# Interface substitutions in a minibinder against a GreA/GreB family factor

The target was a GreA/GreB family transcription elongation factor from Propionibacteriales: MSLLDHQIHQLSESARKRLQNEAAELTRRRAELLAEQGSEKGGDLVDQAWFATQQMEIENIDRRLARIEELLSATTVVSDAPEDTVAVGSVVTLRFNDGSTETYQVGLIEEQDGDVVALTPTSPLGRTLLGHQVGDKVTYDAPAGKMTVEIVEVRAA

The starting binder had 90 residues: SILEELKEKLKEFKERYEEEKKEAEKLPPKKKKVLVQMLAAIKKMMKMAERNIKRAEENPEEREKAVNAITFYLTIVAALFEEIEKVKNS

Predicted starting complex, target first:
Amino acid sequence: MSLLDHQIHQLSESARKRLQNEAAELTRRRAELLAEQGSEKGGDLVDQAWFATQQMEIENIDRRLARIEELLSATTVVSDAPEDTVAVGSVVTLRFNDGSTETYQVGLIEEQDGDVVALTPTSPLGRTLLGHQVGDKVTYDAPAGKMTVEIVEVRAA
Amino acid sequence: SILEELKEKLKEFKERYEEEKKEAEKLPPKKKKVLVQMLAAIKKMMKMAERNIKRAEENPEEREKAVNAITFYLTIVAALFEEIEKVKNS
Repeated sequence: MSLLDHQIHQLSESARKRLQNEAAELTRRRAELLAEQGSEKGGDLVDQAWFATQQMEIENIDRRLARIEELLSATTVVSDAPEDTVAVGSVVTLRFNDGSTETYQVGLIEEQDGDVVALTPTSPLGRTLLGHQVGDKVTYDAPAGKMTVEIVEVRAA
Repeated sequence: SILEELKEKLKEFKERYEEEKKEAEKLPPKKKKVLVQMLAAIKKMMKMAERNIKRAEENPEEREKAVNAITFYLTIVAALFEEIEKVKNS
């Protein structure tokens, strides 16, 4: 098994912490929902509809918690890379041949924090960027042919 | 080993769980109702951690996944104990 295969199944420390915090908040919310139930012995349709809505929220919470557990069990958490080095979780700014720049966060969709567009490590560009440093020019396979970009900024998530 | 450290942490959480159950009985009914549900969640998470400890000990090929799962459940338990402290002090 190559190092590249391991990187495909990795999460940054910050993404892991965000998922763990989400799981804790969902568990707290679930406990609050259960505490709000209790003496509801609804006989009418409005009470039964309200109870069904609460049960749906609990089920959605449980589904999300199971998903988070699966993600955190199946992935390895990686340490932050040295400054200037692209790793899972890094926010990178690339300069293209036309002089334009674009900023991406490298990693799974779960790495995405805020409005920065995610660039998956399985994509040709994402795979090529991993391990490179500010100032590097990298060449990757795009649909229109090989393309070269320059890494002009790397910062931690 | 990391598994032994996690088993020790679970033991500490089990002792704290029993203490918090006793403290919850002394609280006003409104706070007690919320804490009972948080304690039920903690108990469930500790049971899941126990199942994964057994998984790790019996299945070496699954040890890494099991350790990750134990860590996940115990991190939630720690966060819920922090929430219990906030409810007690509110």

The site lay mainly along two helical stretches of the target, around Q20 to A35 and I68 to S73. Binder helix 2 met the first near A31 and A35, while helix 3 spanned both, placing F72 against target A23, I68, E69 and L72. Nothing was measured in the laboratory: all structures and outcomes were computed. Each design was compared with the baseline, the best binder up to that point.

## Design 1: M38L and L80I

Binder M38, on helix 2, grazed target R28 and A31, while L80, on helix 3, rested against target T27 and R28. With M38L and L80I installed, the binder was predicted to be inferior. It could not be placed reliably, and either change in side-chain shape may have been responsible.

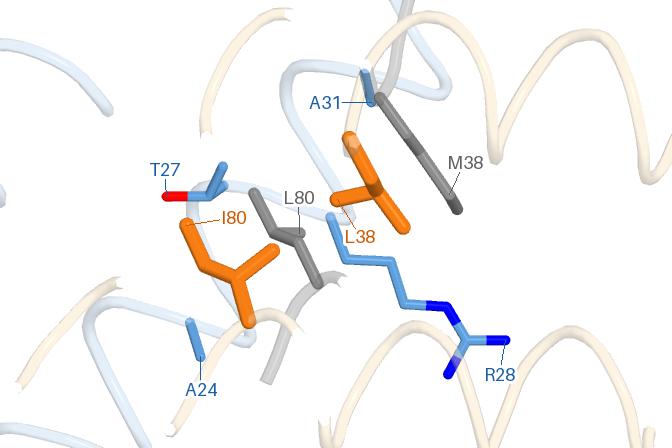
M38L and L80I near target A24, T27, R28 and A31, with old side chains gray, new ones orange and target residues blue. Dashes in these pictures mark polar contacts in a single prediction; some don't hold up in repeat predictions, and the text doesn't count them.

## Design 2: A69Q and T75H

On binder helix 3, A69 brushed target E69 and S73, and T75 lay against target Q20. Carrying A69Q and T75H, the binder was expected to be weaker than the baseline. Its pose was uncertain, though either larger side chain might have crowded the interface.

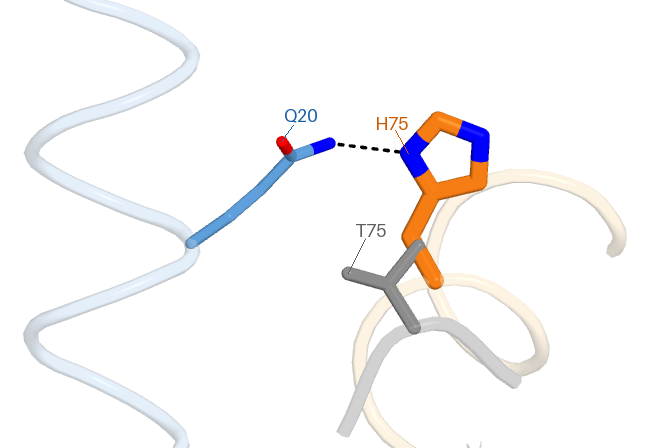
T75H beside target Q20.

## Design 3: Q37I

Binder Q37 lay against target A31, L34 and A35. For variant Q37I, predicted affinity decreased relative to the baseline. No dependable contacts emerged. Although this patch is nonpolar, the shorter, β-branched isoleucine may have lacked the reach of glutamine.

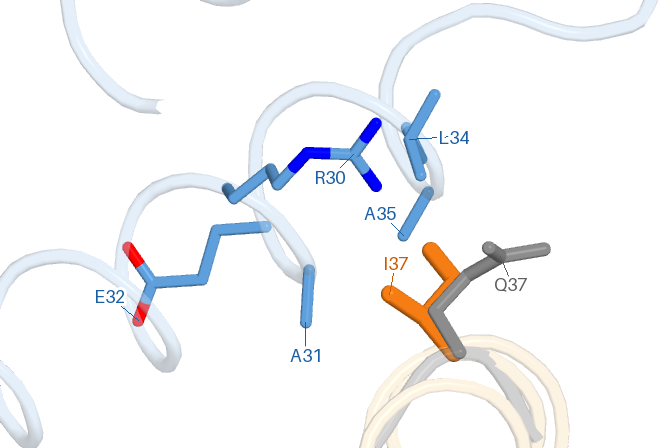
Q37I, laid onto the baseline pose, near target A31, L34 and A35.

## Design 4: N68R and T75L

Binder N68 touched target S73 and hydrogen-bonded to its backbone, while binder T75 met target Q20. The modelled interaction of the N68R/T75L variant lost much of its strength against the baseline. With the pose unresolved, a broken backbone bond and a lost hydroxyl beside target Q20 both remained possible causes.

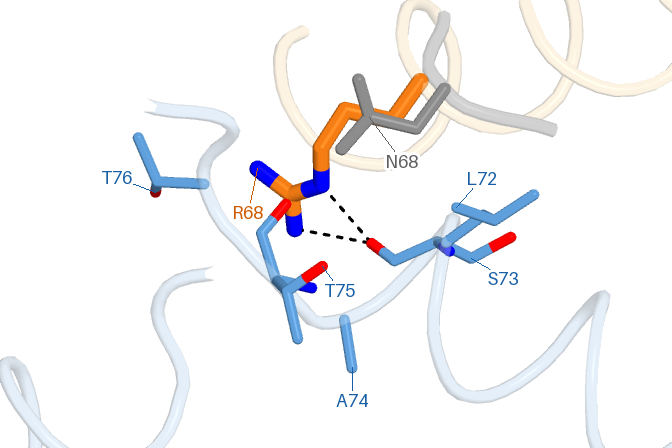
N68R beside target residues L72 to T76.

## Design 5: K33I and T75L

Binder K33 hydrogen-bonded to the backbone of target A35, and binder T75 contacted target Q20. With K33I and T75L installed, the binder was predicted to be far inferior, and its placement was unreliable. Isoleucine cannot make lysine's side-chain bond, but T75L, shared with the previous design, was also suspect.

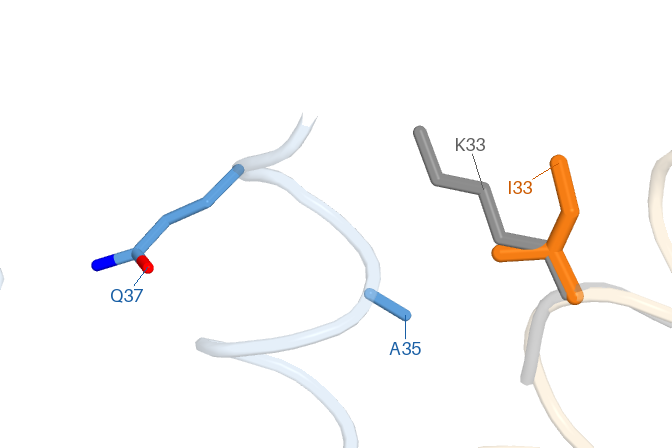
K33I, laid onto the baseline pose, near the target's A35 and Q37.

## Design 6: E64R and A79G

Binder E64 and A79 made only marginal contact with target T76 and A24, respectively. Carrying E64R and A79G, the binder was expected to be weaker than the baseline. No clear binding mode emerged. Glycine may have destabilized helix 3, although the charge reversal could also have contributed.

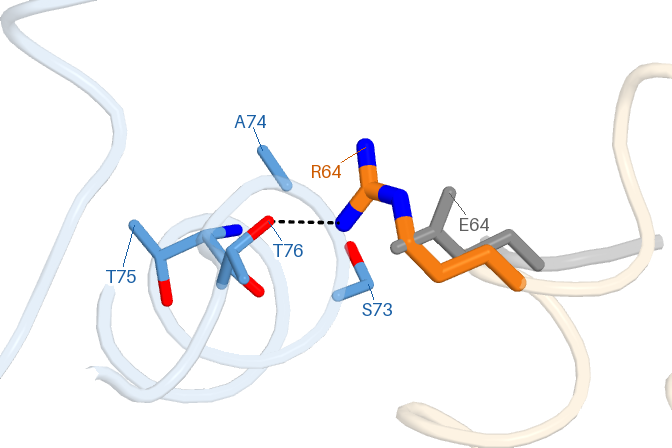
E64R beside target residues S73 to T76.

## Design 7: M38I

Binder M38 only just reached target R28 and A31. For variant M38I, computed affinity fell sharply relative to the baseline. The new contacts were uncertain, but branching close to the backbone plausibly put the bulk too far from the target.

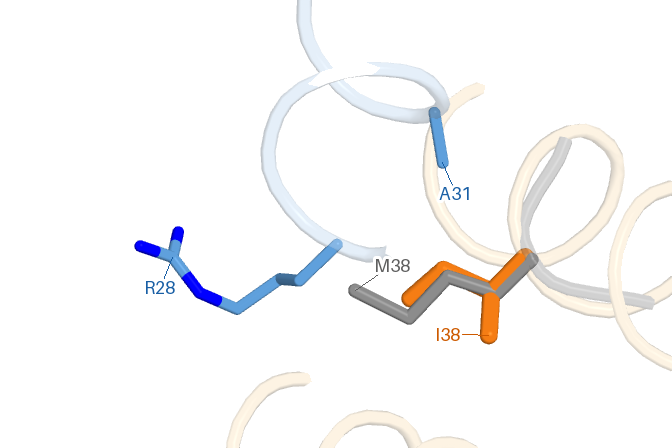
M38I, laid onto the baseline pose, near target R28 and A31.

## Design 8: M38A

M38A trimmed the same methionine, lightly touching target R28 and A31, to a methyl group. The variant's modelled interaction lost considerable strength against the baseline, and no trustworthy pose was found. Side-chain bulk here apparently mattered more than methionine's light contacts suggested.

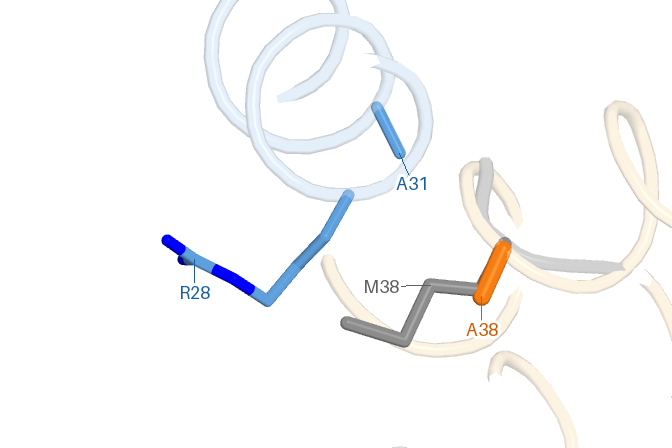
M38A, laid onto the baseline pose, near target R28 and A31.

## Design 9: M38Y

M38Y placed an aromatic ring where methionine had skimmed target R28 and A31. With it installed, the binder was predicted to be far superior and became the baseline. The tyrosine lay against target R28, A31 and E32 and hydrogen-bonded to E32. Elsewhere, the backbone of binder F72 gained a hydrogen bond to target Q20, and binder L80 lost contact with target R28. The long, rigid side chain probably covered surface that methionine, leucine, isoleucine and alanine could not.

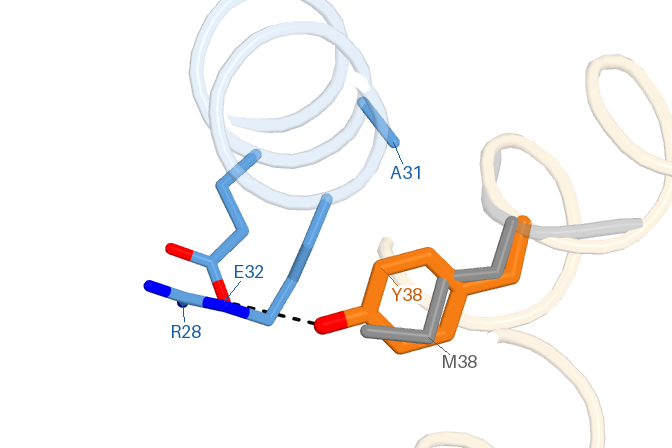
M38Y beside target R28, A31 and E32.

## Design 10: Y38K and A79I

Binder Y38 engaged target R28, A31 and E32, whereas binder A79 scarcely met target A24. Carrying Y38K and A79I, the binder was expected to be much weaker than the baseline and had no reliable pose. Lysine offers length without a flat ring, which may explain the loss, but a poor fit of isoleucine could not be excluded.

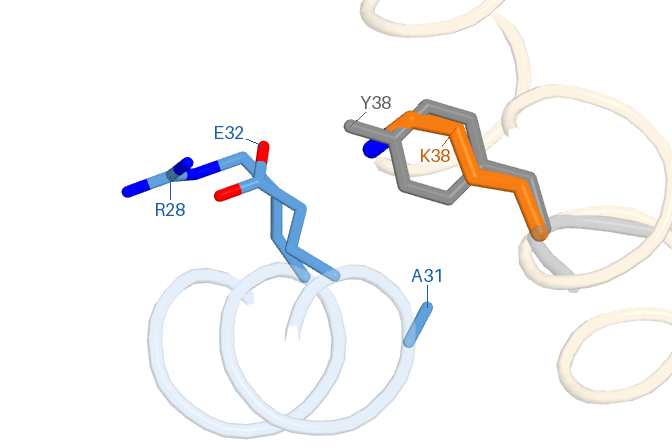
Y38K, laid onto the baseline pose, near target R28, A31 and E32.

## Design 11: V34I and E64Q

Binder V34 sat against target A35, and binder E64 grazed target T76. For variant V34I/E64Q, predicted affinity increased relative to the baseline, and both substitutions were carried forward. Binder I34 reached target A31, E32 and A35, while Q64 made no consistent contact. The gain came although binder Y38 lost its hydrogen bond to target E32 and binder K44 approached the like-charged target R30. Broader packing by isoleucine was a likely cause, though it was not tested alone.

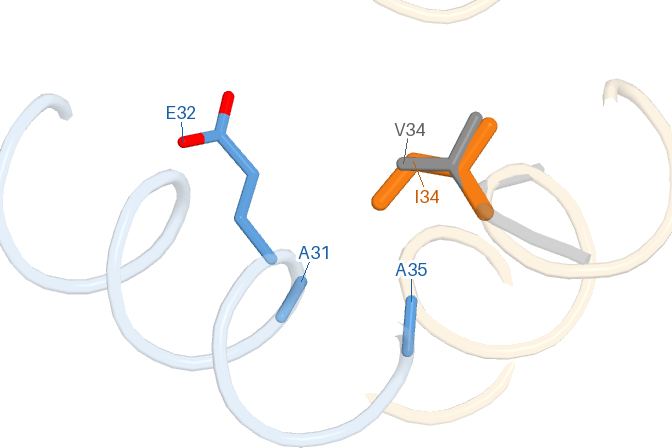
V34I beside target A31, E32 and A35.

## Design 12: A41D and A79V

Binder A41 and A79 lightly touched target T27 and A24, respectively. The modelled interaction of the A41D/A79V variant gained strength over the baseline, which this design replaced. Binder D41 formed a salt bridge with target R30, and V79 nestled against target A24, T27 and R28. Charge pairing, fuller packing or both may have helped.

The pose also shifted. Binder Y38 now met target L34 and hydrogen-bonded to the backbone of target A31, while binder R55 bonded to the backbone of target S73. Binder I34 lost contact with target A31 and E32, and binder Q37 with target A31.

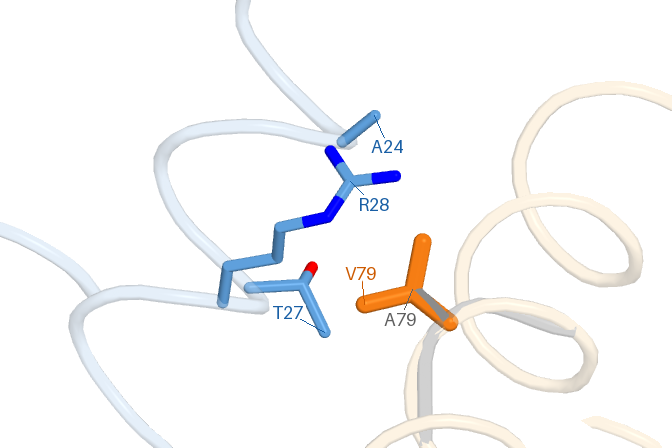
A79V near target A24, T27 and R28, with the old binder laid onto the new pose.

## Design 13: A69N and F72Y

Binder A69 now rested on target S73, and binder F72 sat among target A23, L65, I68, E69 and L72. With A69N and F72Y installed, the binder was predicted to be far inferior. Asparagine kept alanine's contact, and tyrosine kept most of the ring's neighbours while hydrogen-bonding to the backbone of target L65. However, hydrogen bonds from binder R55 to the target S73 backbone, and from the binder N68 backbone to target Q20, disappeared. Accommodating a hydroxyl in a largely nonpolar pocket may have been costly, although A69N could share the blame.

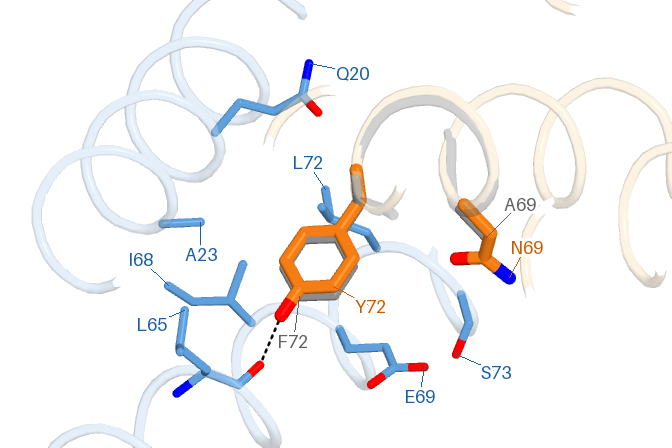
F72Y and A69N among target A23, L65, I68, E69, L72 and S73.

## Design 14: F72W

F72W enlarged the binder ring lodged among target A23, L65, I68, E69 and L72. Carrying it, the binder was expected to be much weaker than the baseline. Tryptophan kept the same neighbours, and binder N68 gained a hydrogen bond to the backbone of target T75 but lost its own backbone bond to target Q20. Binder Q64 and T75 also lost their baseline contacts with target V77 and A24, respectively. The larger ring probably nudged helix 3 out of its close fit.

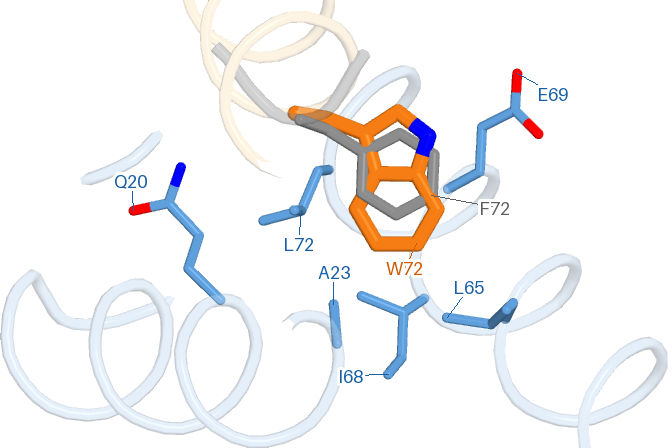
F72W among target A23, L65, I68, E69 and L72.

## Design 15: Y38I and V79Y

Binder Y38 contacted target A31 and L34, bonding to the A31 backbone, while binder V79 met target A24, T27 and R28. For variant Y38I/V79Y, computed affinity dropped steeply relative to the baseline, leaving the pose uncertain. Removing the ring at position 38, overfilling position 79 or both may have been responsible.

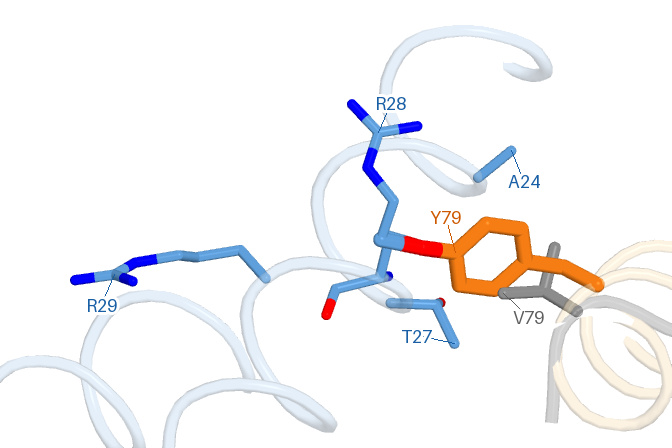
V79Y near target A24, T27, R28 and R29.

## What the predictions favor

Design 12 was the best overall, combining V34I, M38Y, A41D, E64Q and A79V. It had a confidently modelled interface and was predicted to bind far better than the starting binder.

Its sequence was: SILEELKEKLKEFKERYEEEKKEAEKLPPKKKKILVQYLADIKKMMKMAERNIKRAEENPEERQKAVNAITFYLTIVAVLFEEIEKVKNS

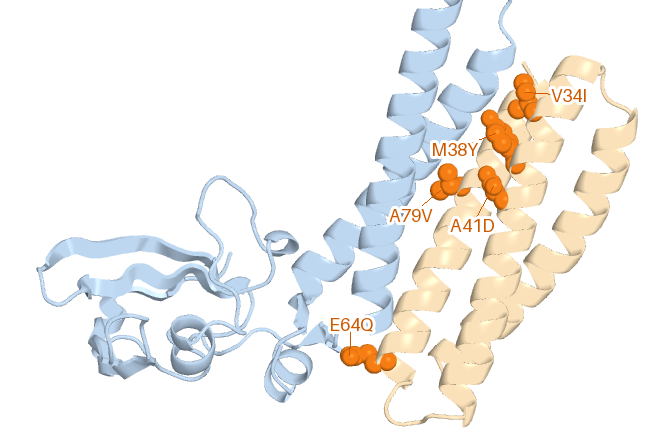
The final complex, with the target pale blue, the binder pale orange and side chains that differ from the start as orange spheres.

The predictions favored two aromatic anchors on the binder. Tyrosine at position 38, lying over target A31 and L34, gave the only gain traceable to a single substitution. Phenylalanine at position 72 suited the pocket around target A23, L65, I68 and L72. Evidence from paired substitutions also supported isoleucine at binder position 34 against target A35, aspartate at 41 opposite target R30, and compact, nonpolar valine at 79.

Polar contacts surrounded these anchors in the final model. Binder R55 and Q64 hydrogen-bonded to the target backbone, binder Y73 bonded to target E69, and binder E82 formed a salt bridge with target R28.

On the binder, the predictions disfavored small or β-branched residues at 38, isoleucine at 37 and tryptophan at 72. Less certainly, because the substitutions came in pairs, they argued against tyrosine at 72, against glycine or residues larger than valine at 79, and against replacing K33, N68, A69 or T75.